Questions and answers on a nanobody against a CARD domain

The target is a CARD domain-containing protein from the fish Salarias fasciatus, and the sequence used may be one domain of it. CARD domains are compact helical bundles that often work by pairing with one another. The binder is a nanobody, a single antibody domain that reaches its target through three loops, CDR1, CDR2 and CDR3. Residues are numbered sequentially along each chain, not by an antibody scheme.

Target sequence: MQAKKKLLSVRKDFIDRVSSSVVKELLDILLQREVINFNEKGQIQAKQQDRDVSEALIDMVLMKGEPACRIMTDAFCKLDRYLSADLKLT
Starting design: QVQLQESGGGSVQAGGSLTLSCAASGYTYRPFSMGWFRQAPGKENEGVAAIYPSIGTTTYADSVKGRFTISRDNAKDTVYLRMNSLKPEDTAIYYCASEGLDPFIASEYKYWGQGTQVTVSS

Structure prediction before any mutation:
């Protein structure tokens, strides 16, 4: 299954269950890997509530396509082994 | 249960304007994407415009760029397609769709409205 389809299938659970600390680390990794730029990271972080930040993060990655989704999935699986396993991303 | 309902279609002379609305209900979270498609008689279904609600990014088919604007109401689950400088070739049934992975691939969209007719006469 393509990483893009996998991420879309878990989108609701990711938004509802991911911790803000994991989201912050994901944003840093995605910036370092050039999946997002500084303006995009700032746009995502400017959301008022943690769930809105998580929503903007996963939607930005989904919009950018398959390579972006692979990078995010790999990073998320390393950062939160329990949640990623429970969502069947591993 | 997700439901999409289009409105705002009608007849207009070339050069005129129309605004279509798509009211969404049954969502417990914002949809990843929403878009407009159109189908003219004897033609294939064609993507027109799409929006990603959580990020606000919009995209358009080349044939409508500069003439059409997709937007979303912050307070409502409603997406709009403002159509200016209408041409007879814009005549079609316009459909609202949501949850598509690719903005202009109709088969990737999960939910669809019933369609609204737009007729542009010369």
């Amino acid at each position: 299954m393509q990483a893009k389809k996998k991420l879309l299938s878990v989108r609701k659970d990711f938004i509802d269950r991911v911790s803000s600390s994991v989201v912050k680390e994901l944003l840093d990794i995605l910036l370092q890997r050039e999946v997002i730029n500084f303006n995009e990271k700032g746009q995502i972080q400017a959301k008022q509530q943690d769930r809105d930040v998580s929503e903007a993060l996963i939607d930005m990655v989904l919009m950018k396509g398959e390579p972006a989704c692979r990078i995010m999935t790999d990073a998320f699986c390393k950062l939160d082994r329990y949640l990623s396993a429970d969502l069947k991303l591993t | 249960q997700v439901q999409l309902q289009e409105s705002g279609g009608g007849s207009v002379q070339a050069g005129g304007s129309l605004t279509l609305s798509c009211a969404a209900s049954g969502y417990t979270y914002r949809p990843f994407s929403m878009g407009w498609f159109r189908q003219a008689p004897g033609k294939e279904n064609e993507g027109v415009a799409a929006i990603y609600p959580s990020i606000g990014t919009t995209t358009y088919a080349d044939s409508v760029k500069g003439r059409f604007t997709i937007s979303r109401d912050n307070a409502k689950d409603t997406v709009y397609l403002r159509m200016n400088s209408l041409k007879p070739e814009d005549t079609a049934i316009y459909y609202c769709a949501s949850e598509g992975l690719d903005p202009f691939i109709a088969s990737e969209y999960k939910y669809w409205g019933q369609g609204t007719q737009v007729t542009v006469s010369s």

All structures and outcomes here are computed, not measured: a structure prediction model builds each complex, and each effect comes from comparing how the modelled interfaces score.

How does the starting design sit? In the model, its loops lie across helices of the target. From CDR1, Tyr29 packs on the target's Lys12, Arg30 forms a salt bridge with Glu55 and a backbone hydrogen bond to Arg11, and Phe32 nestles among Leu8, Arg11, Asp59 and Leu62. From CDR2, Tyr52 and Thr57 pack on Met63, Ser54 hydrogen-bonds to Asp59, and Ile55 packs on Met60 and Met63. From CDR3, Leu101 covers Lys4, Lys5 and Leu8. Each step below makes two replacements in the current lead, which changes only when a variant is predicted to do better.

1. Q: In CDR1, the binder's Phe32 packs on the target's Leu8, Arg11, Asp59 and Leu62; in CDR3, its Leu101 packs on Lys4, Lys5 and Leu8. Is the variant with Phe32 to Trp and Leu101 to Gln worth synthesizing if my goal is a stronger predicted interface?
A: No, it probably binds much worse, and the starting design remains the current lead. The model finds no dependable placement for either new side chain, so no new contacts can be read. Trp is bulkier than Phe and Gln is more polar than Leu, and either change could plausibly upset this largely greasy contact.

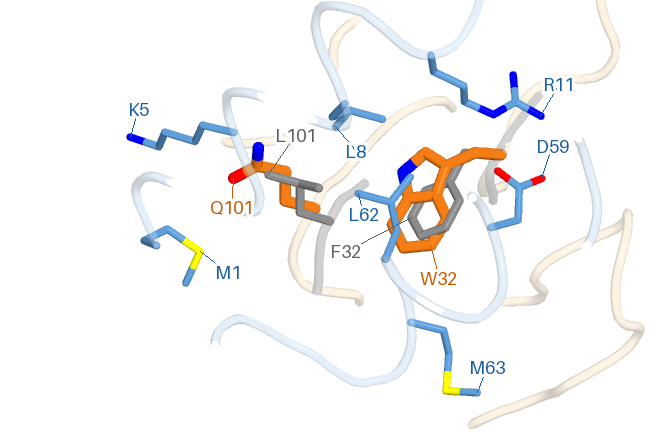
Close-up of Phe32 to Trp and Leu101 to Gln, with the old side chains gray, the new ones orange and the target's residues, including Leu8, Arg11 and Leu62, blue. Throughout, dashed lines are the polar contacts of just the one model drawn; the discussion ignores those that don't recur across predictions.

2. Q: The binder's Arg30 forms a salt bridge with the target's Glu55, and its backbone hydrogen-bonds to Arg11. Ser54 in CDR2 packs on Glu55, hydrogen-bonds to Asp59 and makes a backbone hydrogen bond to Lys47. If Arg30 to Met and Ser54 to His went into the binder, would the complex be more or less stable?
A: Much less stable, by prediction, so the current lead stays. The pose is again too uncertain to show what the new residues touch. One likely cost is that Met carries no charge with which to answer Glu55, though the pair of replacements cannot be separated.

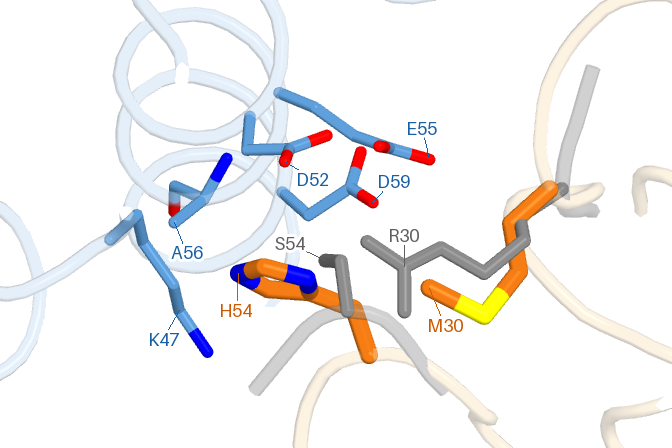
Close-up of Arg30 to Met and Ser54 to His, near the target's Lys47, Glu55 and Asp59.

3. Q: The binder's Tyr52 packs on the target's Met63, while Leu101 packs on Lys4, Lys5 and Leu8. Comment on whether Tyr52 to Phe with Leu101 to Ile favours or disfavours binding to the target.
A: It disfavours binding, by a plain margin in the prediction, and the current lead is kept. Yet both new residues keep the same contact partners as the old ones. The contacts therefore don't explain the loss, which may lie in finer differences of fit.

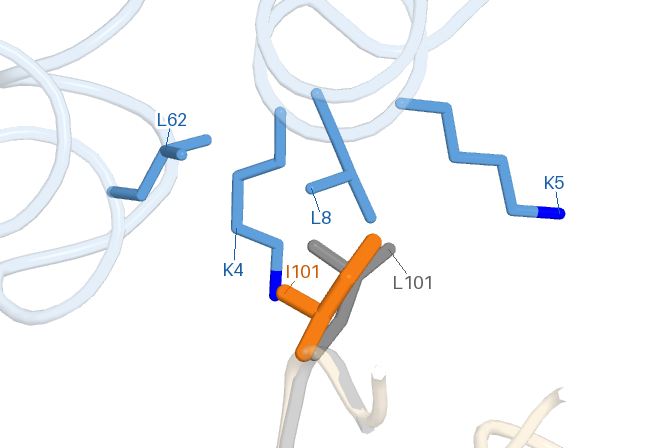
Close-up of Leu101 to Ile, near the target's Lys4, Lys5 and Leu8.

4. Q: The binder's Pro31 makes only slight contact with the target's Arg11, but its neighbour Phe32 sits against Leu8, Arg11, Asp59 and Leu62. Tell me plainly whether Pro31 to Asp with Phe32 to Asn helps or harms the binder's binding.
A: Harms, and by a large margin in the prediction; the current lead is unchanged. No trustworthy pose emerges for the variant. Asn is small and polar where Phe offers a broad nonpolar ring, which probably leaves Leu8 and Leu62 poorly covered. What Asp31 contributes is unknown.

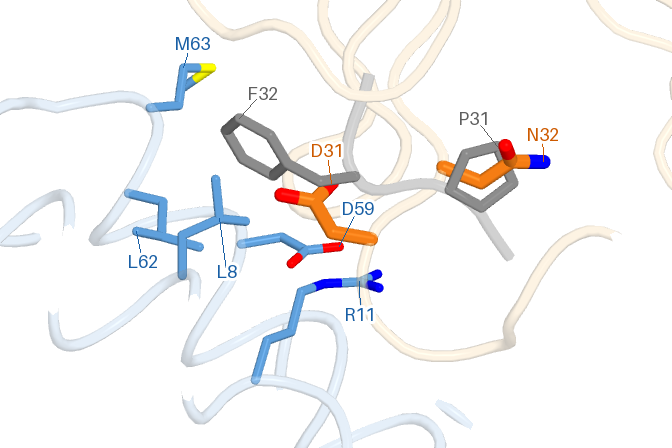
Close-up of Pro31 to Asp and Phe32 to Asn, with the variant laid onto the earlier design's pose, near the target's Leu8, Arg11 and Leu62.

5. Q: The binder's Ser54 packs on the target's Glu55, hydrogen-bonds to Asp59 and pairs through its backbone with Lys47. Asp102 in CDR3 only grazes Lys4. Judge the variant with Ser54 to Arg and Asp102 to Val: does binding to the target drop?
A: Yes, it is predicted to drop sharply, and the current lead holds its place. The new contacts cannot be read with confidence. Arg might have been expected to suit the acidic Glu55 and Asp59, but it is far larger than Ser, and bulk is a plausible problem here. How much Val102 adds to the loss is unclear.

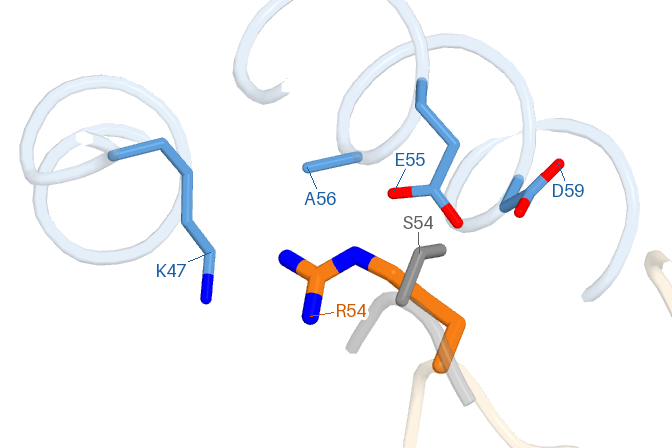
Close-up of Ser54 to Arg, near the target's Lys47, Glu55 and Asp59.

6. Q: The binder's Arg30 holds its salt bridge with the target's Glu55 and its backbone bond to Arg11; Tyr52 packs on Met63. Is the variant with Arg30 to Asn and Tyr52 to Glu worth synthesizing if my goal is a stronger predicted interface?
A: No, it probably binds far worse, so the current lead goes forward unaltered. The modelled pose is not reliable enough to list contacts. Glu places a negative charge where an aromatic ring met the nonpolar Met63, a likely mismatch, while Asn gives up the positive charge facing Glu55.

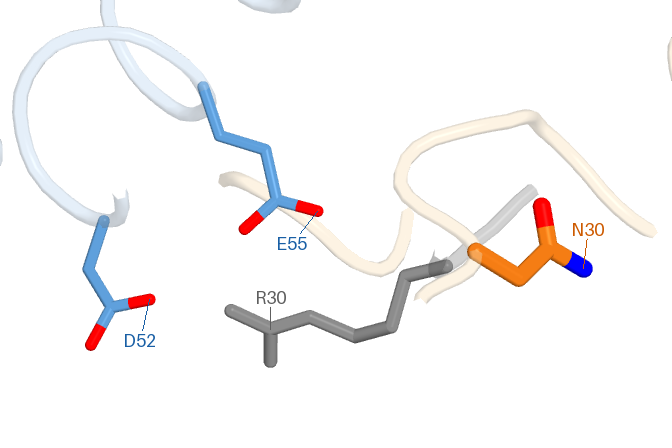
Close-up of Arg30 to Asn, with the variant laid onto the earlier design's pose, near the target's Asp52 and Glu55.

7. Q: The binder's Arg30 again starts with its salt bridge to the target's Glu55 and backbone bond to Arg11. Phe104 in CDR3 has no steady contact with the target. If Arg30 to His and Phe104 to Leu went into the binder, would the complex be more or less stable?
A: More stable, by a plain margin in the prediction, and this variant becomes the current lead. His30 packs on Glu55 and hydrogen-bonds to it, and its backbone bonds to both Arg11 and Glu55. Nearby, Tyr29 now also packs on Arg51. His can still serve the acidic Glu55 through polar contact, but Leu104 arrives in the same step, so the gain cannot be assigned to either.

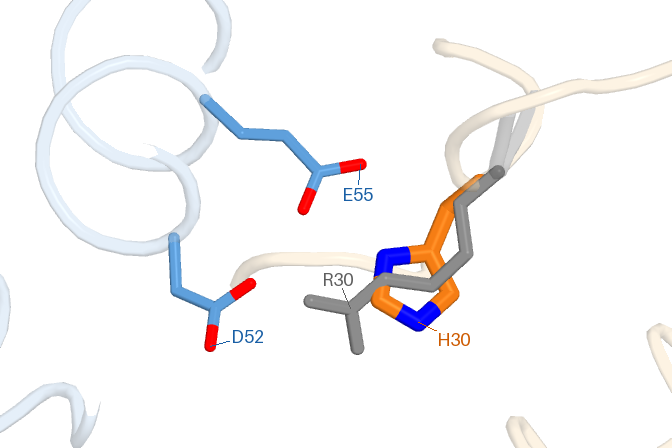
Close-up of Arg30 to His, near the target's Asp52 and Glu55.

8. Q: In the current lead, the binder's His30 has those packing and hydrogen-bond contacts with the target's Glu55, plus a backbone bond to Arg11. Phe32 packs on Leu8, Arg11, Asp59 and Leu62. Comment on whether His30 to Tyr with Phe32 to His favours or disfavours binding to the target.
A: It strongly disfavours binding in the prediction, and the current lead stands. Tyr30 keeps only the backbone bond to Arg11, and His32 loses Asp59. Tyr29 also lets go of Arg51 and Leu101 of Leu8, although Asp102 gains a salt bridge with Lys4. A smaller, more polar ring at 32 probably covers the leucines less well.

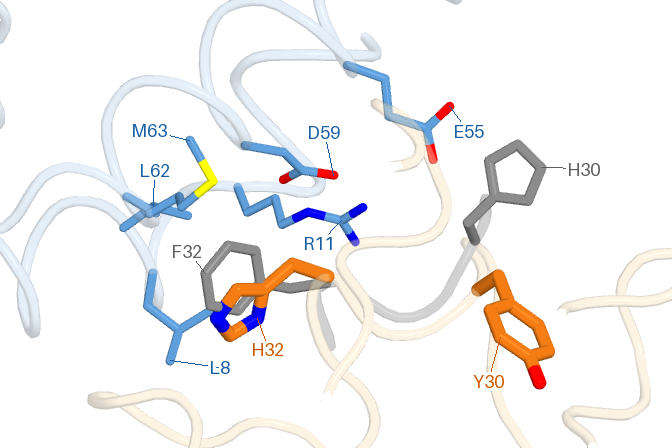
Close-up of His30 to Tyr and Phe32 to His, near the target's Leu8, Arg11, Glu55 and Asp59.

9. Q: The binder's Thr28 lightly brushes the target's Lys12, and Phe32 packs on Leu8, Arg11, Asp59 and Leu62. Tell me plainly whether Thr28 to Ala with Phe32 to Tyr helps or harms the binder's binding.
A: Harms, plainly though not drastically, according to the prediction; the current lead is retained. Tyr32 keeps every packing partner and even adds hydrogen bonds to the backbone of Leu62 and Met63, while Ala28 still only brushes Lys12. The listed contacts give no reason for the loss. An extra hydrogen bond is evidently no guarantee of a better predicted interface.

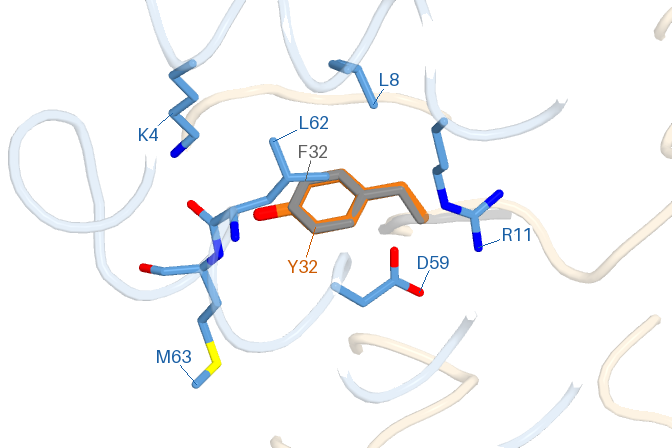
Close-up of Phe32 to Tyr, near the target's Leu8, Arg11, Asp59, Leu62 and Met63.

10. Q: The binder's His30 touches the target's Glu55 and Arg11 as before, and Phe32 sits among Leu8, Arg11, Asp59 and Leu62. Judge the variant with His30 to Arg and Phe32 to Lys: does binding to the target drop?
A: Yes, a steep drop is predicted, leaving the current lead in place. The model offers no firm pose to read. Lys32 would put a positive charge beside the leucines and close to Arg11, which is likely unfavourable even with Asp59 at hand.

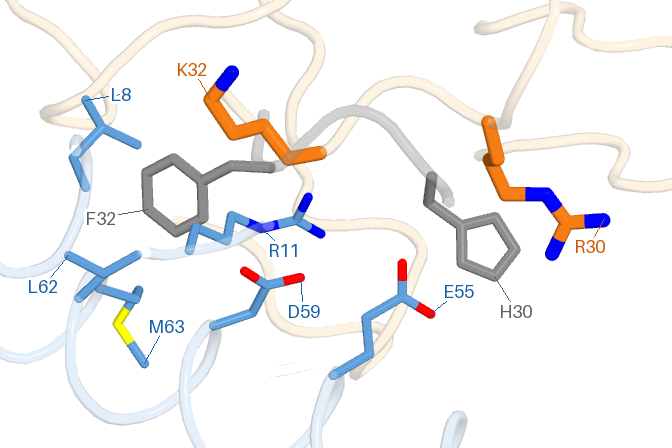
Close-up of His30 to Arg and Phe32 to Lys, near the target's Leu8, Arg11, Glu55 and Asp59.

11. Q: In the current lead, the binder's Tyr29 packs on the target's Lys12, Ile15, Asp16 and Arg51 and hydrogen-bonds to Asp16. Pro31 only brushes Arg11. Is the variant with Tyr29 to Asn and Pro31 to Leu worth synthesizing if my goal is a stronger predicted interface?
A: No, it probably binds much worse, and the current lead carries on. Asn29 keeps just a faint touch on Glu55, and Leu31 does little more than graze Arg11 and Glu55. His30 picks up Arg51 but loses its backbone bond to Glu55, and Leu101 loses its backbone bond to Lys4 and its packing on Lys5. The short Asn probably cannot replace the broad reach of Tyr.

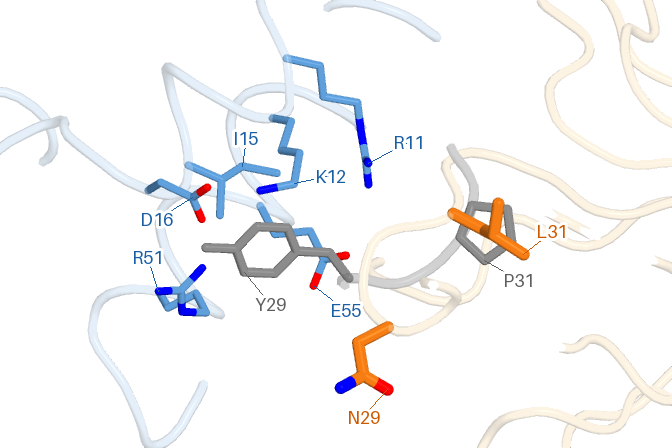
Close-up of Tyr29 to Asn and Pro31 to Leu, near the target's Lys12, Ile15, Asp16 and Arg51.

12. Q: The binder's His30 packs on and hydrogen-bonds to the target's Glu55, with backbone bonds to Arg11 and Glu55. Lys110 in CDR3 has no steady target contact. If His30 to Gly and Lys110 to Asp went into the binder, would the complex be more or less stable?
A: About equally stable, by prediction, so the current lead is not replaced. Gly30 keeps only the backbone bond to Arg11, and Leu101 loses its backbone bond to Lys4, while Thr28 now packs on Lys12. The His30 side chain may therefore matter less than its contacts suggest, unless Asp110, which still touches nothing steadily, offsets its loss.

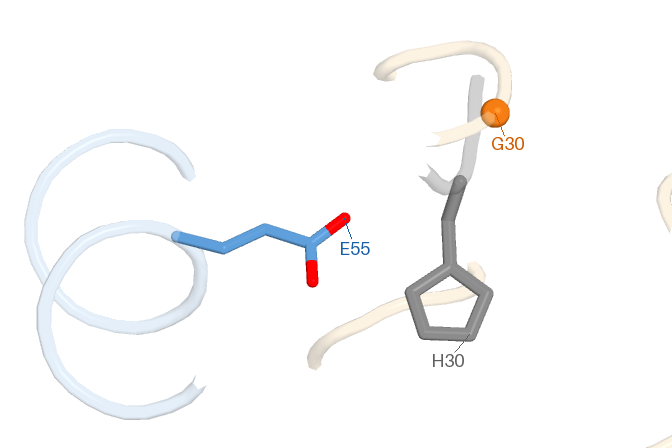
Close-up of His30 to Gly, near the target's Glu55.

13. Q: The binder's Phe32 packs on the target's Leu8, Arg11, Asp59 and Leu62, and Tyr52 packs on Met63. Comment on whether Phe32 to Arg with Tyr52 to Trp favours or disfavours binding to the target.
A: It disfavours binding heavily in the prediction, and the current lead remains. No settled pose shows where the new side chains go. Arg32 brings a positive charge near Arg11 and the leucines, a probable source of trouble, but the share owed to Trp52 is unclear.

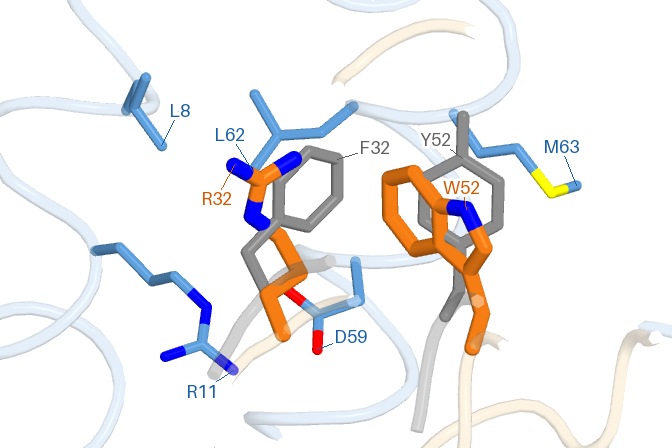
Close-up of Phe32 to Arg and Tyr52 to Trp, near the target's Leu8, Arg11, Asp59 and Met63.

14. Q: The binder's Ile55 packs on the target's Ala56, Met60 and Met63 and makes a backbone hydrogen bond to Gln43. Asp102 has no steady contact in the current lead. Tell me plainly whether Ile55 to Leu with Asp102 to Glu helps or harms the binder's binding.
A: Helps, by a plain margin in the prediction, and this variant becomes the current lead. Leu55 keeps all of those contacts and adds Asp59. Glu102 packs on Met1 and forms a salt bridge with Lys4, and Thr28 now packs on Lys12. Glu is longer than Asp with the same charge, which probably helps it reach Lys4. The two replacements share the credit.

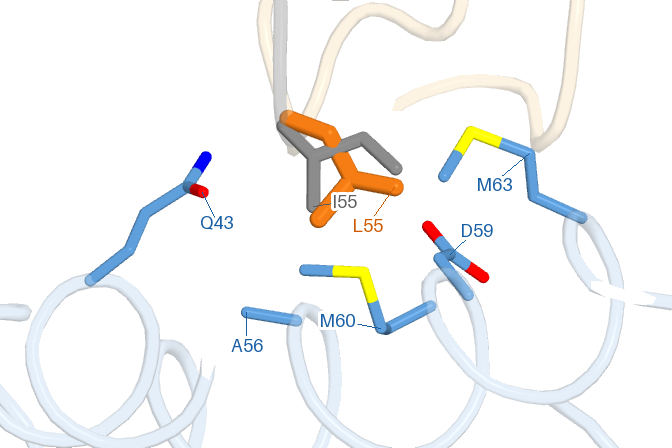
Close-up of Ile55 to Leu, near the target's Gln43, Ala56, Met60 and Met63.

15. Q: The binder's Tyr29 packs on the target's Lys12, Ile15, Asp16 and Arg51 and hydrogen-bonds to Asp16. Leu101 packs on Lys4, Lys5 and Leu8, with a backbone bond to Lys4. Judge the variant with Tyr29 to Arg and Leu101 to Trp: does binding to the target drop?
A: Yes, a plain drop is predicted, and the current lead survives. Arg29 gains salt bridges with Asp52 and Glu55 but no longer meets Lys12 or Asp16. Trp101 keeps all of Leu101's contacts, while Thr28 loses Lys12 and Leu55 loses its backbone bond to Gln43. A positive charge near Lys12 and Arg51 may offset the new salt bridges.

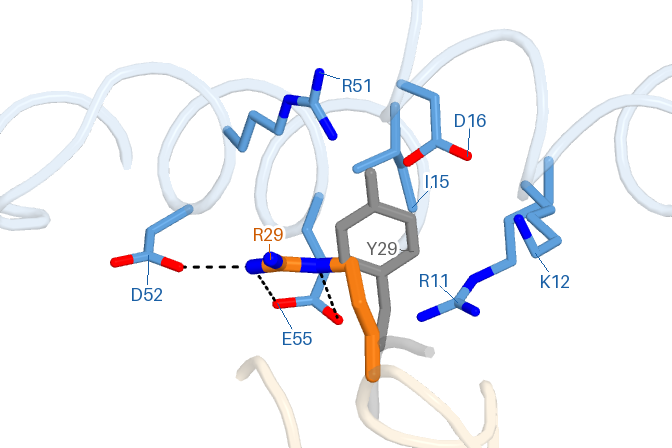
Close-up of Tyr29 to Arg, near the target's Lys12, Asp16, Arg51, Asp52 and Glu55.

16. Q: The binder's His30 contacts the target's Glu55 through packing and hydrogen bonds and Arg11 through its backbone; Tyr52 packs on Met63. Is the variant with His30 to Arg and Tyr52 to Arg worth synthesizing if my goal is a stronger predicted interface?
A: No, it probably binds far worse, and the current lead is kept. Arg30 does regain a salt bridge with Glu55, and Arg52 still packs on Met63. However, Tyr29 loses Asp16, and Leu55 loses its backbone bond to Gln43. A charged side chain is likely a poor partner for the nonpolar Met63.

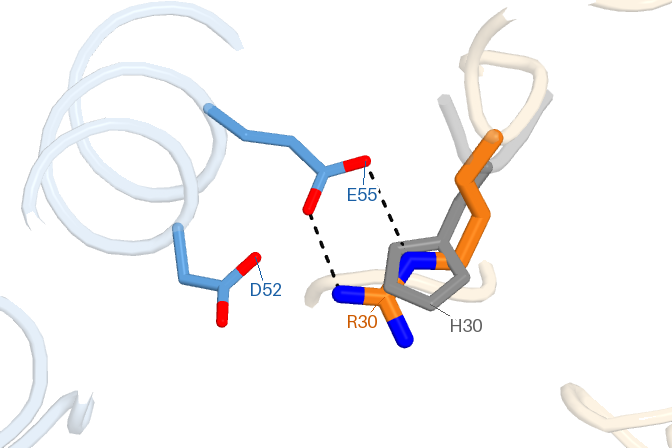
Close-up of His30 to Arg, near the target's Asp52 and Glu55.

The overall best is therefore the variant from step 14, which carries Arg30 to His, Ile55 to Leu, Asp102 to Glu and Phe104 to Leu. It is predicted to be far better than the starting design, with a confident modelled interface, though whether it really binds is unknown.

Final design: QVQLQESGGGSVQAGGSLTLSCAASGYTYHPFSMGWFRQAPGKENEGVAAIYPSLGTTTYADSVKGRFTISRDNAKDTVYLRMNSLKPEDTAIYYCASEGLEPLIASEYKYWGQGTQVTVSS

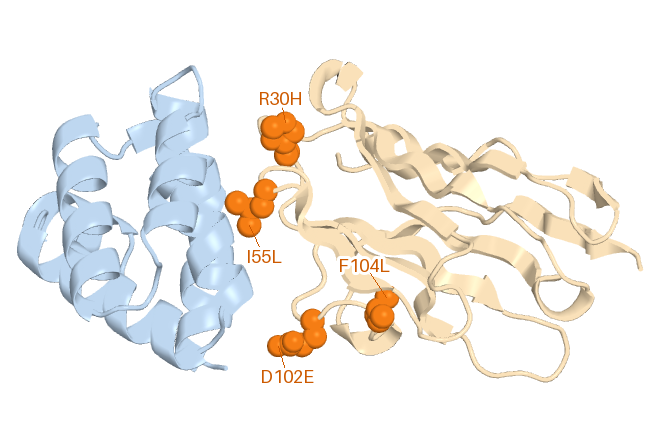
The whole final complex, with the target pale blue, the binder pale orange and the side chains that differ from the start shown as orange spheres.

What does this target want from a binder? The predictions favor Phe at 32, set among the target's Leu8, Arg11, Asp59 and Leu62. Trp, Tyr, His, Asn, Lys and Arg all fare worse there, each alongside a second replacement, and Tyr shows the mildest loss. They also favor Tyr at 29, which spans Lys12, Ile15, Asp16 and Arg51, over Asn or Arg, and Leu at 101 against Lys4, Lys5 and Leu8, over Gln, Ile or Trp.

In CDR2, small Ser54 beside Glu55 and Asp59 looks preferable to His or Arg, and Tyr52 on Met63 looks preferable to Phe, Trp, Glu or Arg. Leu55, against Ala56, Met60 and Met63, and Glu102, reaching Lys4, are favored as a pair. Position 30 is less settled: His appears in the best design, but Gly does about as well beside another change, so a salt bridge to Glu55 doesn't seem essential.

The things to avoid are charge or lost bulk at 32, large side chains at 54 and charge at 52. Because every step pairs two replacements, these remain leanings rather than proofs, and testing the replacements singly would sharpen them.